Q: The target is a cupin type-1 domain-containing protein, or possibly one domain of it: MSEVGPRLETLTLKPNGNAPNSRFPVLIYRGAIKTDPRVDLADVIEATFRRNNWLNNWREPAVYNYYHYHSTTHEVLGFARGYSNLRLGGEGGPELTLSAGDVLVMPAGVSHIQIGESNDLFIVGGYPDGRSWDLVRDDQASDAETRDAILRIATLPIPDRDPVTGEAMELWRQAPRSYGIE

The starting design is a 65-residue minibinder: MSASRRRMFRRMFRELEEVIEEIREAPNGDGERRERLEREMERLLERLQAKFPEEPILKMLRKLV

Modelled complex:
């Protein structure tokens, strides 16, 4: 079966202030989820994530409007309606618009904030293996909390399957082990 | 930091990286092995901090992610 695949964009975000970010690239699938107009796109997105073992799903009308990251799990967001304007990577980081049909895969540690949205925004989330998530706010975490968060991020396994394609996350498996010394 | 100290730091940091990779690859069902590796990781971090007090721990750790 040949179908027009999603357009994949990637970003790698180095540590930035209190945001650890990640050596794994953020994955942005544009137009990844196609639907029949008779079917709720949120249902299709959730089914896609669950089929690929990205579980512990949720549905919400927004991303938080303060900088935050998760250290206990990677995260996928699927956009069911409207659009969201997000800044990734902390202060000064790149800004993206994500719209209905798009999927954003963020490795643990990637700081993000919603800076704008449509009135009808609706988002489906998920986590590899249904992992529980924490919430670390870049500007509130102590040095000790940031230390522990970085160690959790560094020791997380790479998911077996991409939440969109079901394939083996090759771009993460090929990422360098560390940024190196100096 | 001198070139000699920088080389020592790199060697010790590589030991830490190796333990972290082993934790990442450890099977979920082997809790005793994971706990042992986590203790080794903490010991290596303590050694790095003791040997290189001029290096802030967060600056050091940011290289891991």
């Amino acid at each position: 079966m040949s179908e027009v695949g999603p357009r994949l964009e990637t970003l790698t975000l180095k540590p930035n202030g209190n945001a650890p970010n990640s050596r794994f690239p953020v994955l942005i699938y544009r137009g990844a989820i196609k639907t029949d107009p008779r079917v709720d796109l949120a249902d299709v997105i959730e089914a896609t994530f669950r089929r690929n073992n990205w579980l512990n799903n949720w549905r919400e009308p927004a991303v938080y409007n303060y900088y935050h990251y998760h250290s206990t799990t990677h995260e996928v967001l699927g956009f069911a309606r409207g659009y969201s304007n997000l800044r990734l990577g902390g202060e000064g980081g790149p800004e993206l618009t994500l719209s209905a049909g798009d999927v954003l895969v963020m490795p643990a540690g990637v700081s993000h904030i919603q800076i704008g949205e449509s009135n009808d925004l609706f988002i489906v989330g998920g986590y590899p293996d249904g992992r529980s998530w924490d919430l670390v706010r870049d500007d509130q975490a102590s040095d000790a909390e940031t230390r522990d968060a970085i160690l959790r991020i560094a020791t997380l396994p790479i998911p077996d399957r991409d939440p969109v394609t079901g394939e083996a996350m090759e771009l993460w498996r090929q990422a360098p082990r560390s940024y190196g010394i100096e | 930091m001198s070139a000699s100290r920088r080389r020592m730091f790199r060697r010790m940091f590589r030991e830490l990286e190796e333990v972290i990779e082993e934790i990442r690859e450890a099977p979920n069902g082997d809790g005793e092995r994971r706990e042992r590796l986590e203790r080794e990781m903490e010991r290596l971090l303590e050694r790095l901090q003791a040997k290189f007090p001029e290096e802030p721990i967060l600056k050091m750790l940011r290289k891991l992610v």

Where do they meet?

A: The binder's three helices cover a target helix, Asp143 to Thr155, and loops around Pro20, Pro157 and Arg177 to Glu182. All structures and binding outcomes here are computed, not measured.

Q: The first step edits the binder's third helix: leucine 58 to phenylalanine and arginine 62 to leucine. What happens?

A: Leu58 rests on target Asp143, Thr146 and Arg147; Arg62 touches target Pro15 and hydrogen-bonds to the Gly17 backbone. The pair underperforms in silico. Both replacements reach target Ile150, but the Asp143, Arg147 and Gly17 contacts go. Either edit could be responsible.

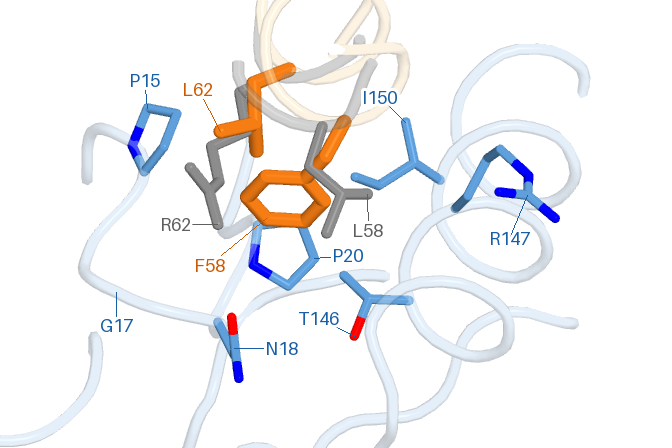
Leucine 58 to phenylalanine and arginine 62 to leucine near Pro15, Thr146 and Ile150, with old side chains gray, new ones orange and target residues blue. Here and below, any dashes link polar atoms that lie close in one sampled model; the text counts only contacts that most of the models share.

Q: And alanine 3 to glycine with lysine 63 to histidine?

A: Ala3 has no lasting contact; Lys63 touches target Ile181 and pairs backbones with Tyr179. This underperforms badly in silico, with no reliable placement to explain why.

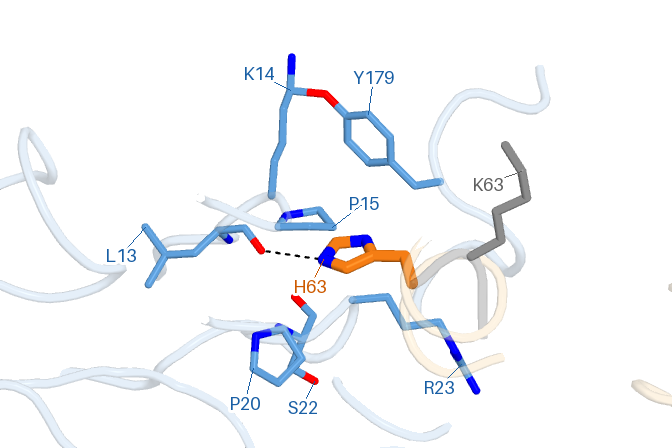
Lysine 63 to histidine near target Ser22, Arg23 and Tyr179.

Q: Leucine 45 to phenylalanine?

A: Leu45, in the second helix, meets target Leu151. The variant underperforms in silico. The ring shifts to target Arg147, and hydrogen bonds to Ser178 and Tyr179 disappear, suggesting that its bulk unseats the binder.

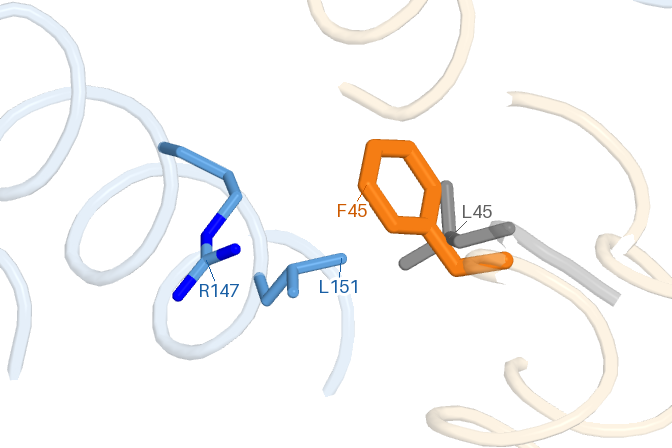
Leucine 45 to phenylalanine beside target Arg147 and Leu151.

Q: What about arginine 62 to tyrosine?

A: Arg62 holds target Pro15 and Gly17. Tyrosine outperforms it in silico, giving a new incumbent. It keeps both contacts and adds target Pro20 and Ile150, probably because its ring covers nonpolar surface while its hydroxyl can still hydrogen-bond.

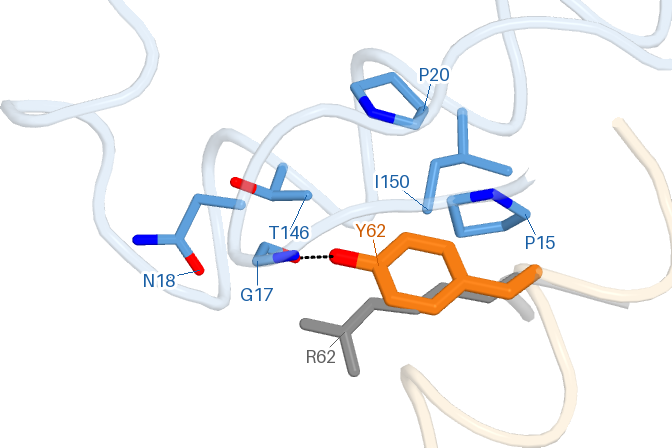
Arginine 62 to tyrosine among target Pro15, Gly17, Pro20 and Ile150.

Q: Leucine 45 to alanine and leucine 58 to asparagine?

A: These leucines touch target Leu151 and the Asp143 to Arg147 stretch, respectively. The result is level in silico, so the incumbent stays. Ala45 still reaches Leu151, and Asn58 hydrogen-bonds to the Asp143 backbone. Such gains may offset the lost salt bridge between binder Glu42 and target Arg147.

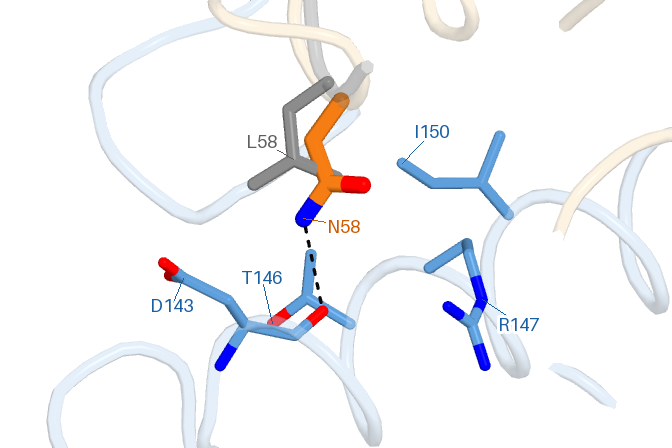
Leucine 58 to asparagine beside target Asp143, Arg147 and Ile150.

Q: Isoleucine 23 to leucine, leucine 61 to alanine and valine 65 to leucine?

A: On the target, Ile23 touches Thr155, Leu61 touches Arg147 and Ile150, and Val65 touches Pro20 and Ile153. The trio underperforms in silico. Those partners remain, though alanine offers less surface and the Glu42 salt bridge breaks. No single cause stands out.

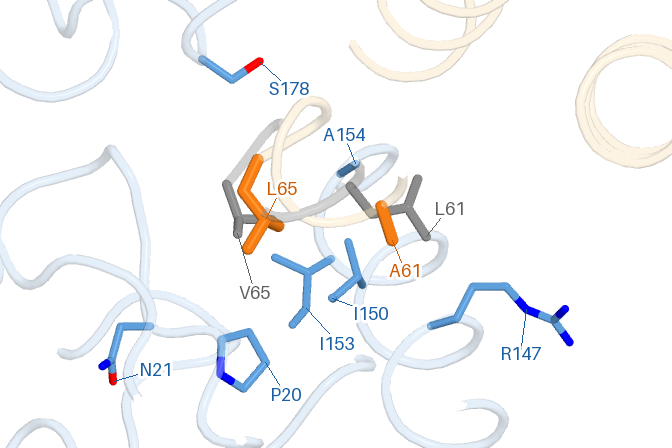
Leucine 61 to alanine and valine 65 to leucine near target Pro20, Arg147 and Ile150.

Q: How does leucine 58 to tyrosine fare?

A: Leu58 spans target Asp143, Thr146 and Arg147. In silico, tyrosine underperforms. It retains only Arg147, while binder Leu61 loses Ile150 and Tyr62 loses its hydrogen bond. A ring seems too bulky here.

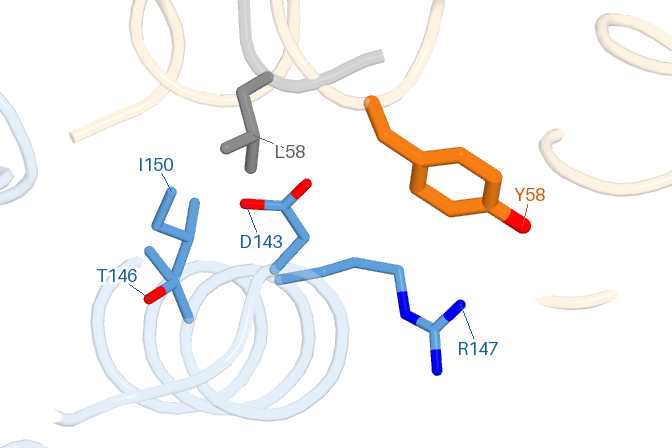
Leucine 58 to tyrosine near target Asp143, Thr146 and Arg147.

Q: Lysine 63 to histidine by itself?

A: In the incumbent, Lys63 only grazes target Arg177, Ser178, Gly180 and Ile181. The edit underperforms by a wide margin in silico. Histidine hydrogen-bonds to target Leu13, Ser22 and Ser178, but the binder shifts, apparently into a poorer fit. This edit may also account for the second step's drop.

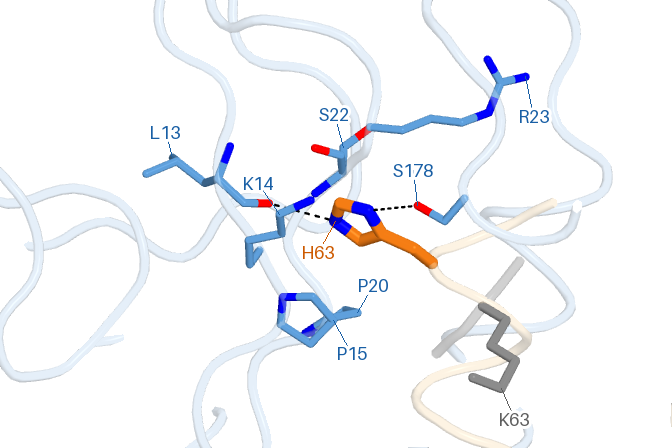
Lysine 63 to histidine near target Leu13, Ser22 and Ser178.

Q: Phenylalanine 9 to tryptophan, glutamate 17 to serine and leucine 58 to alanine?

A: Phe9 now lacks a steady partner, Glu17 hydrogen-bonds to target Ser178, and Leu58 lies on the target helix. Together they underperform in silico. Trp9 and Ser17 hold nothing, and Ala58 just brushes target Ile150; the two shortened side chains plausibly give up too much.

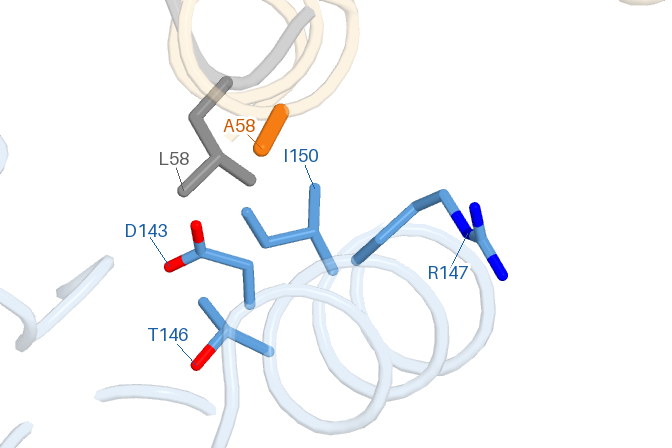
Leucine 58 to alanine near target Thr146, Arg147 and Ile150.

Q: Glutamate 17 to leucine, arginine 24 to lysine and tyrosine 62 to lysine?

A: Glu17 bonds to target Ser178, and Tyr62 covers the proline patch. Arg24 bonds to the target's Ala154 backbone and lies along Leu156 to Ile158, near the like charge of Arg23. The variant underperforms severely in silico. It has no dependable pose, so the cause is unresolved.

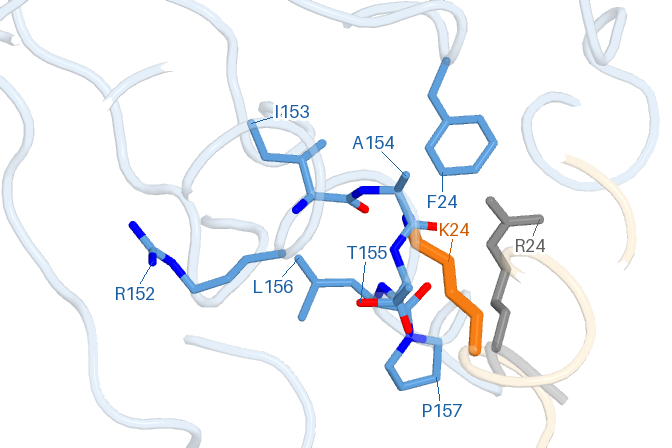
Arginine 24 to lysine, overlaid on the earlier pose, near target Ala154, Leu156 and Pro157.

Q: Arginine 24 to asparagine, lysine 63 to glutamine and valine 65 to serine?

A: Arg24 lies by target Pro157, Lys63 skims the Ser178 loop, and Val65 touches target Pro20 and Ile153. In silico this underperforms heavily, without a trustworthy placement. Replacing Lys63 is a suspect, though not isolated here.

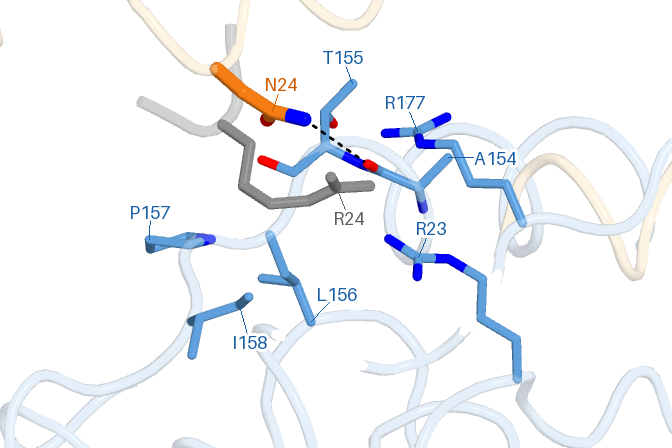
Arginine 24 to asparagine near target Arg23, Ala154 and Pro157.

Q: Glutamate 21 to arginine with arginine 24 to alanine?

A: Glu21 has no regular partner, whereas Arg24 contacts target Ala154 and Leu156 to Ile158. The pair ties with the incumbent in silico and is not kept. Ala24 touches target Thr155, and Arg21 meets target Arg177, perhaps trading one charge repulsion for another.

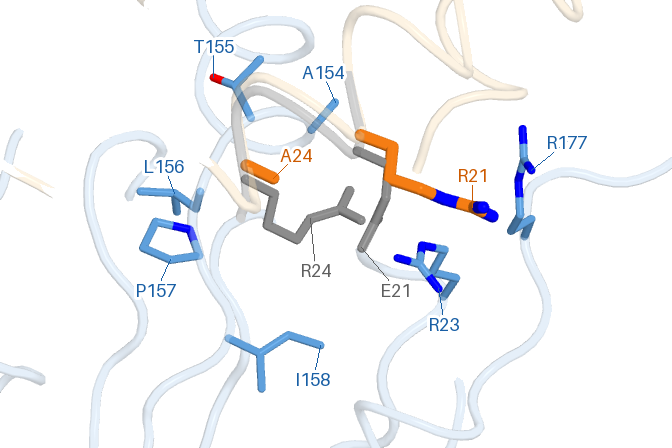
Glutamate 21 to arginine and arginine 24 to alanine near target Arg23, Thr155 and Arg177.

Q: Arginine 10 to asparagine and glutamate 42 to leucine?

A: Arg10 makes no consistent contact; Glu42 forms the salt bridge with target Arg147. This underperforms sharply in silico, and the pose is uncertain. Losing the bridge is an incomplete explanation, since the fifth step loses it at no net cost.

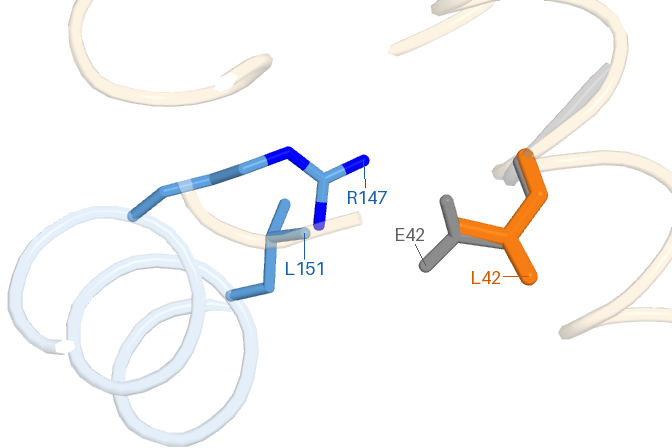
Glutamate 42 to leucine, overlaid on the earlier pose, beside target Arg147 and Leu151.

Q: Glutamate 21 to tyrosine and tyrosine 62 to methionine?

A: Glu21 is unengaged, while Tyr62 contacts target Pro15, Gly17, Pro20 and Ile150. The pair outperforms in silico and becomes the incumbent. Tyr21 lies against target Arg177, which also gains a salt bridge from binder Glu18. Met62 loses the hydrogen bond but keeps the nonpolar contacts and adds target Asn18. Aromatic rings suit arginine's flat, charged end, though neither edit is tested alone.

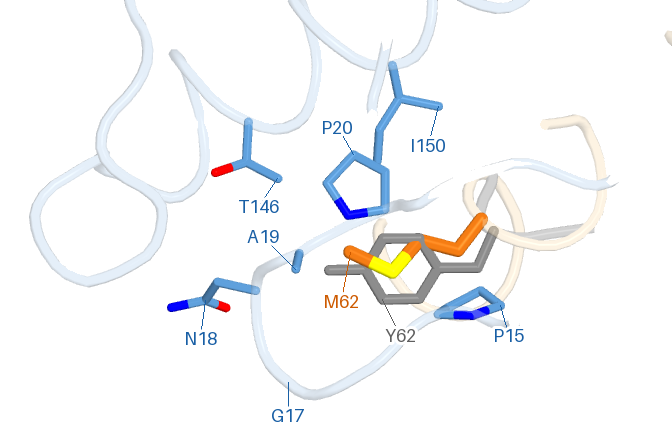
Tyrosine 62 to methionine among target Pro15, Asn18, Pro20 and Ile150.

Q: Arginine 24 to alanine, methionine 60 to glutamine and methionine 62 to tyrosine?

A: Arg24 touches target Thr155 and Pro157 near Arg23, Met60 grazes target Ile181, and Met62 covers the proline patch. The combination outperforms the incumbent in silico and replaces it. Ala24 makes little contact but removes a like charge. Gln60 settles on target Gly180 and Ile181, while Tyr62 adds Thr146 and a hydrogen bond to the Asn18 backbone. Any of these may contribute.

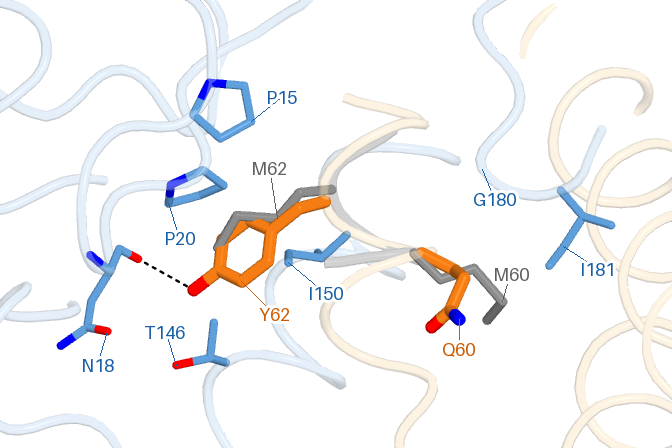
Methionine 60 to glutamine and methionine 62 to tyrosine near target Asn18, Pro20 and Ile181.

Q: Glutamine 49 to arginine?

A: Gln49, in the second helix, brushes target Arg147. Arginine underperforms in silico and is dropped. It puts two positive charges close together, so repulsion is the likely reason.

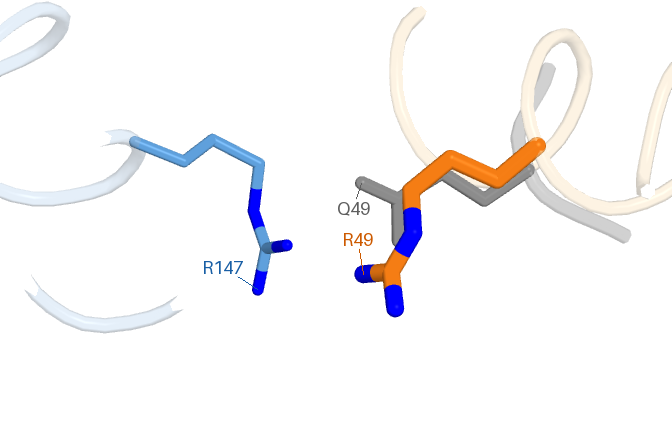
Glutamine 49 to arginine beside target Arg147.

Q: Which design comes out best?

A: The one carrying Tyr21, Ala24, Gln60 and Tyr62, which far outperforms the start in silico and has a confidently predicted interface: MSASRRRMFRRMFRELEEVIYEIAEAPNGDGERRERLEREMERLLERLQAKFPEEPILKQLYKLV

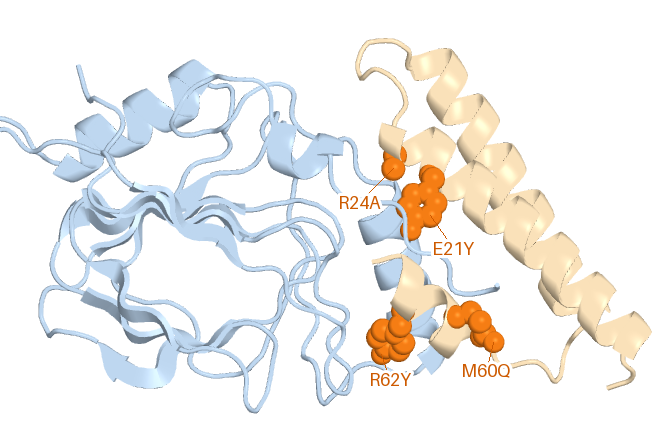
The final complex, target pale blue and binder pale orange, with side chains that differ from the start as orange spheres.

Q: What does this target want from a binder?

A: The predictions favor a large, uncharged side chain at binder position 62, with tyrosine best supported, covering target Pro15, Pro20 and Ile150. Binder Ile20, Ile23, Leu58, Leu61 and Val65 supply aliphatic contact along the target helix, and Phe9 and Phe13 cover target Ile181.

Around target Arg177 to Ile181, the favored design uses an aromatic Tyr21, acidic Glu17, Glu18 and Glu25, and polar Gln60. Its small Ala24 avoids a positive charge near target Arg23. Several of these residues are never tested individually.

The predictions favor keeping Lys63 despite its light contacts, and avoiding rings at binder positions 45 and 58 and added positive charge beside target Arg147.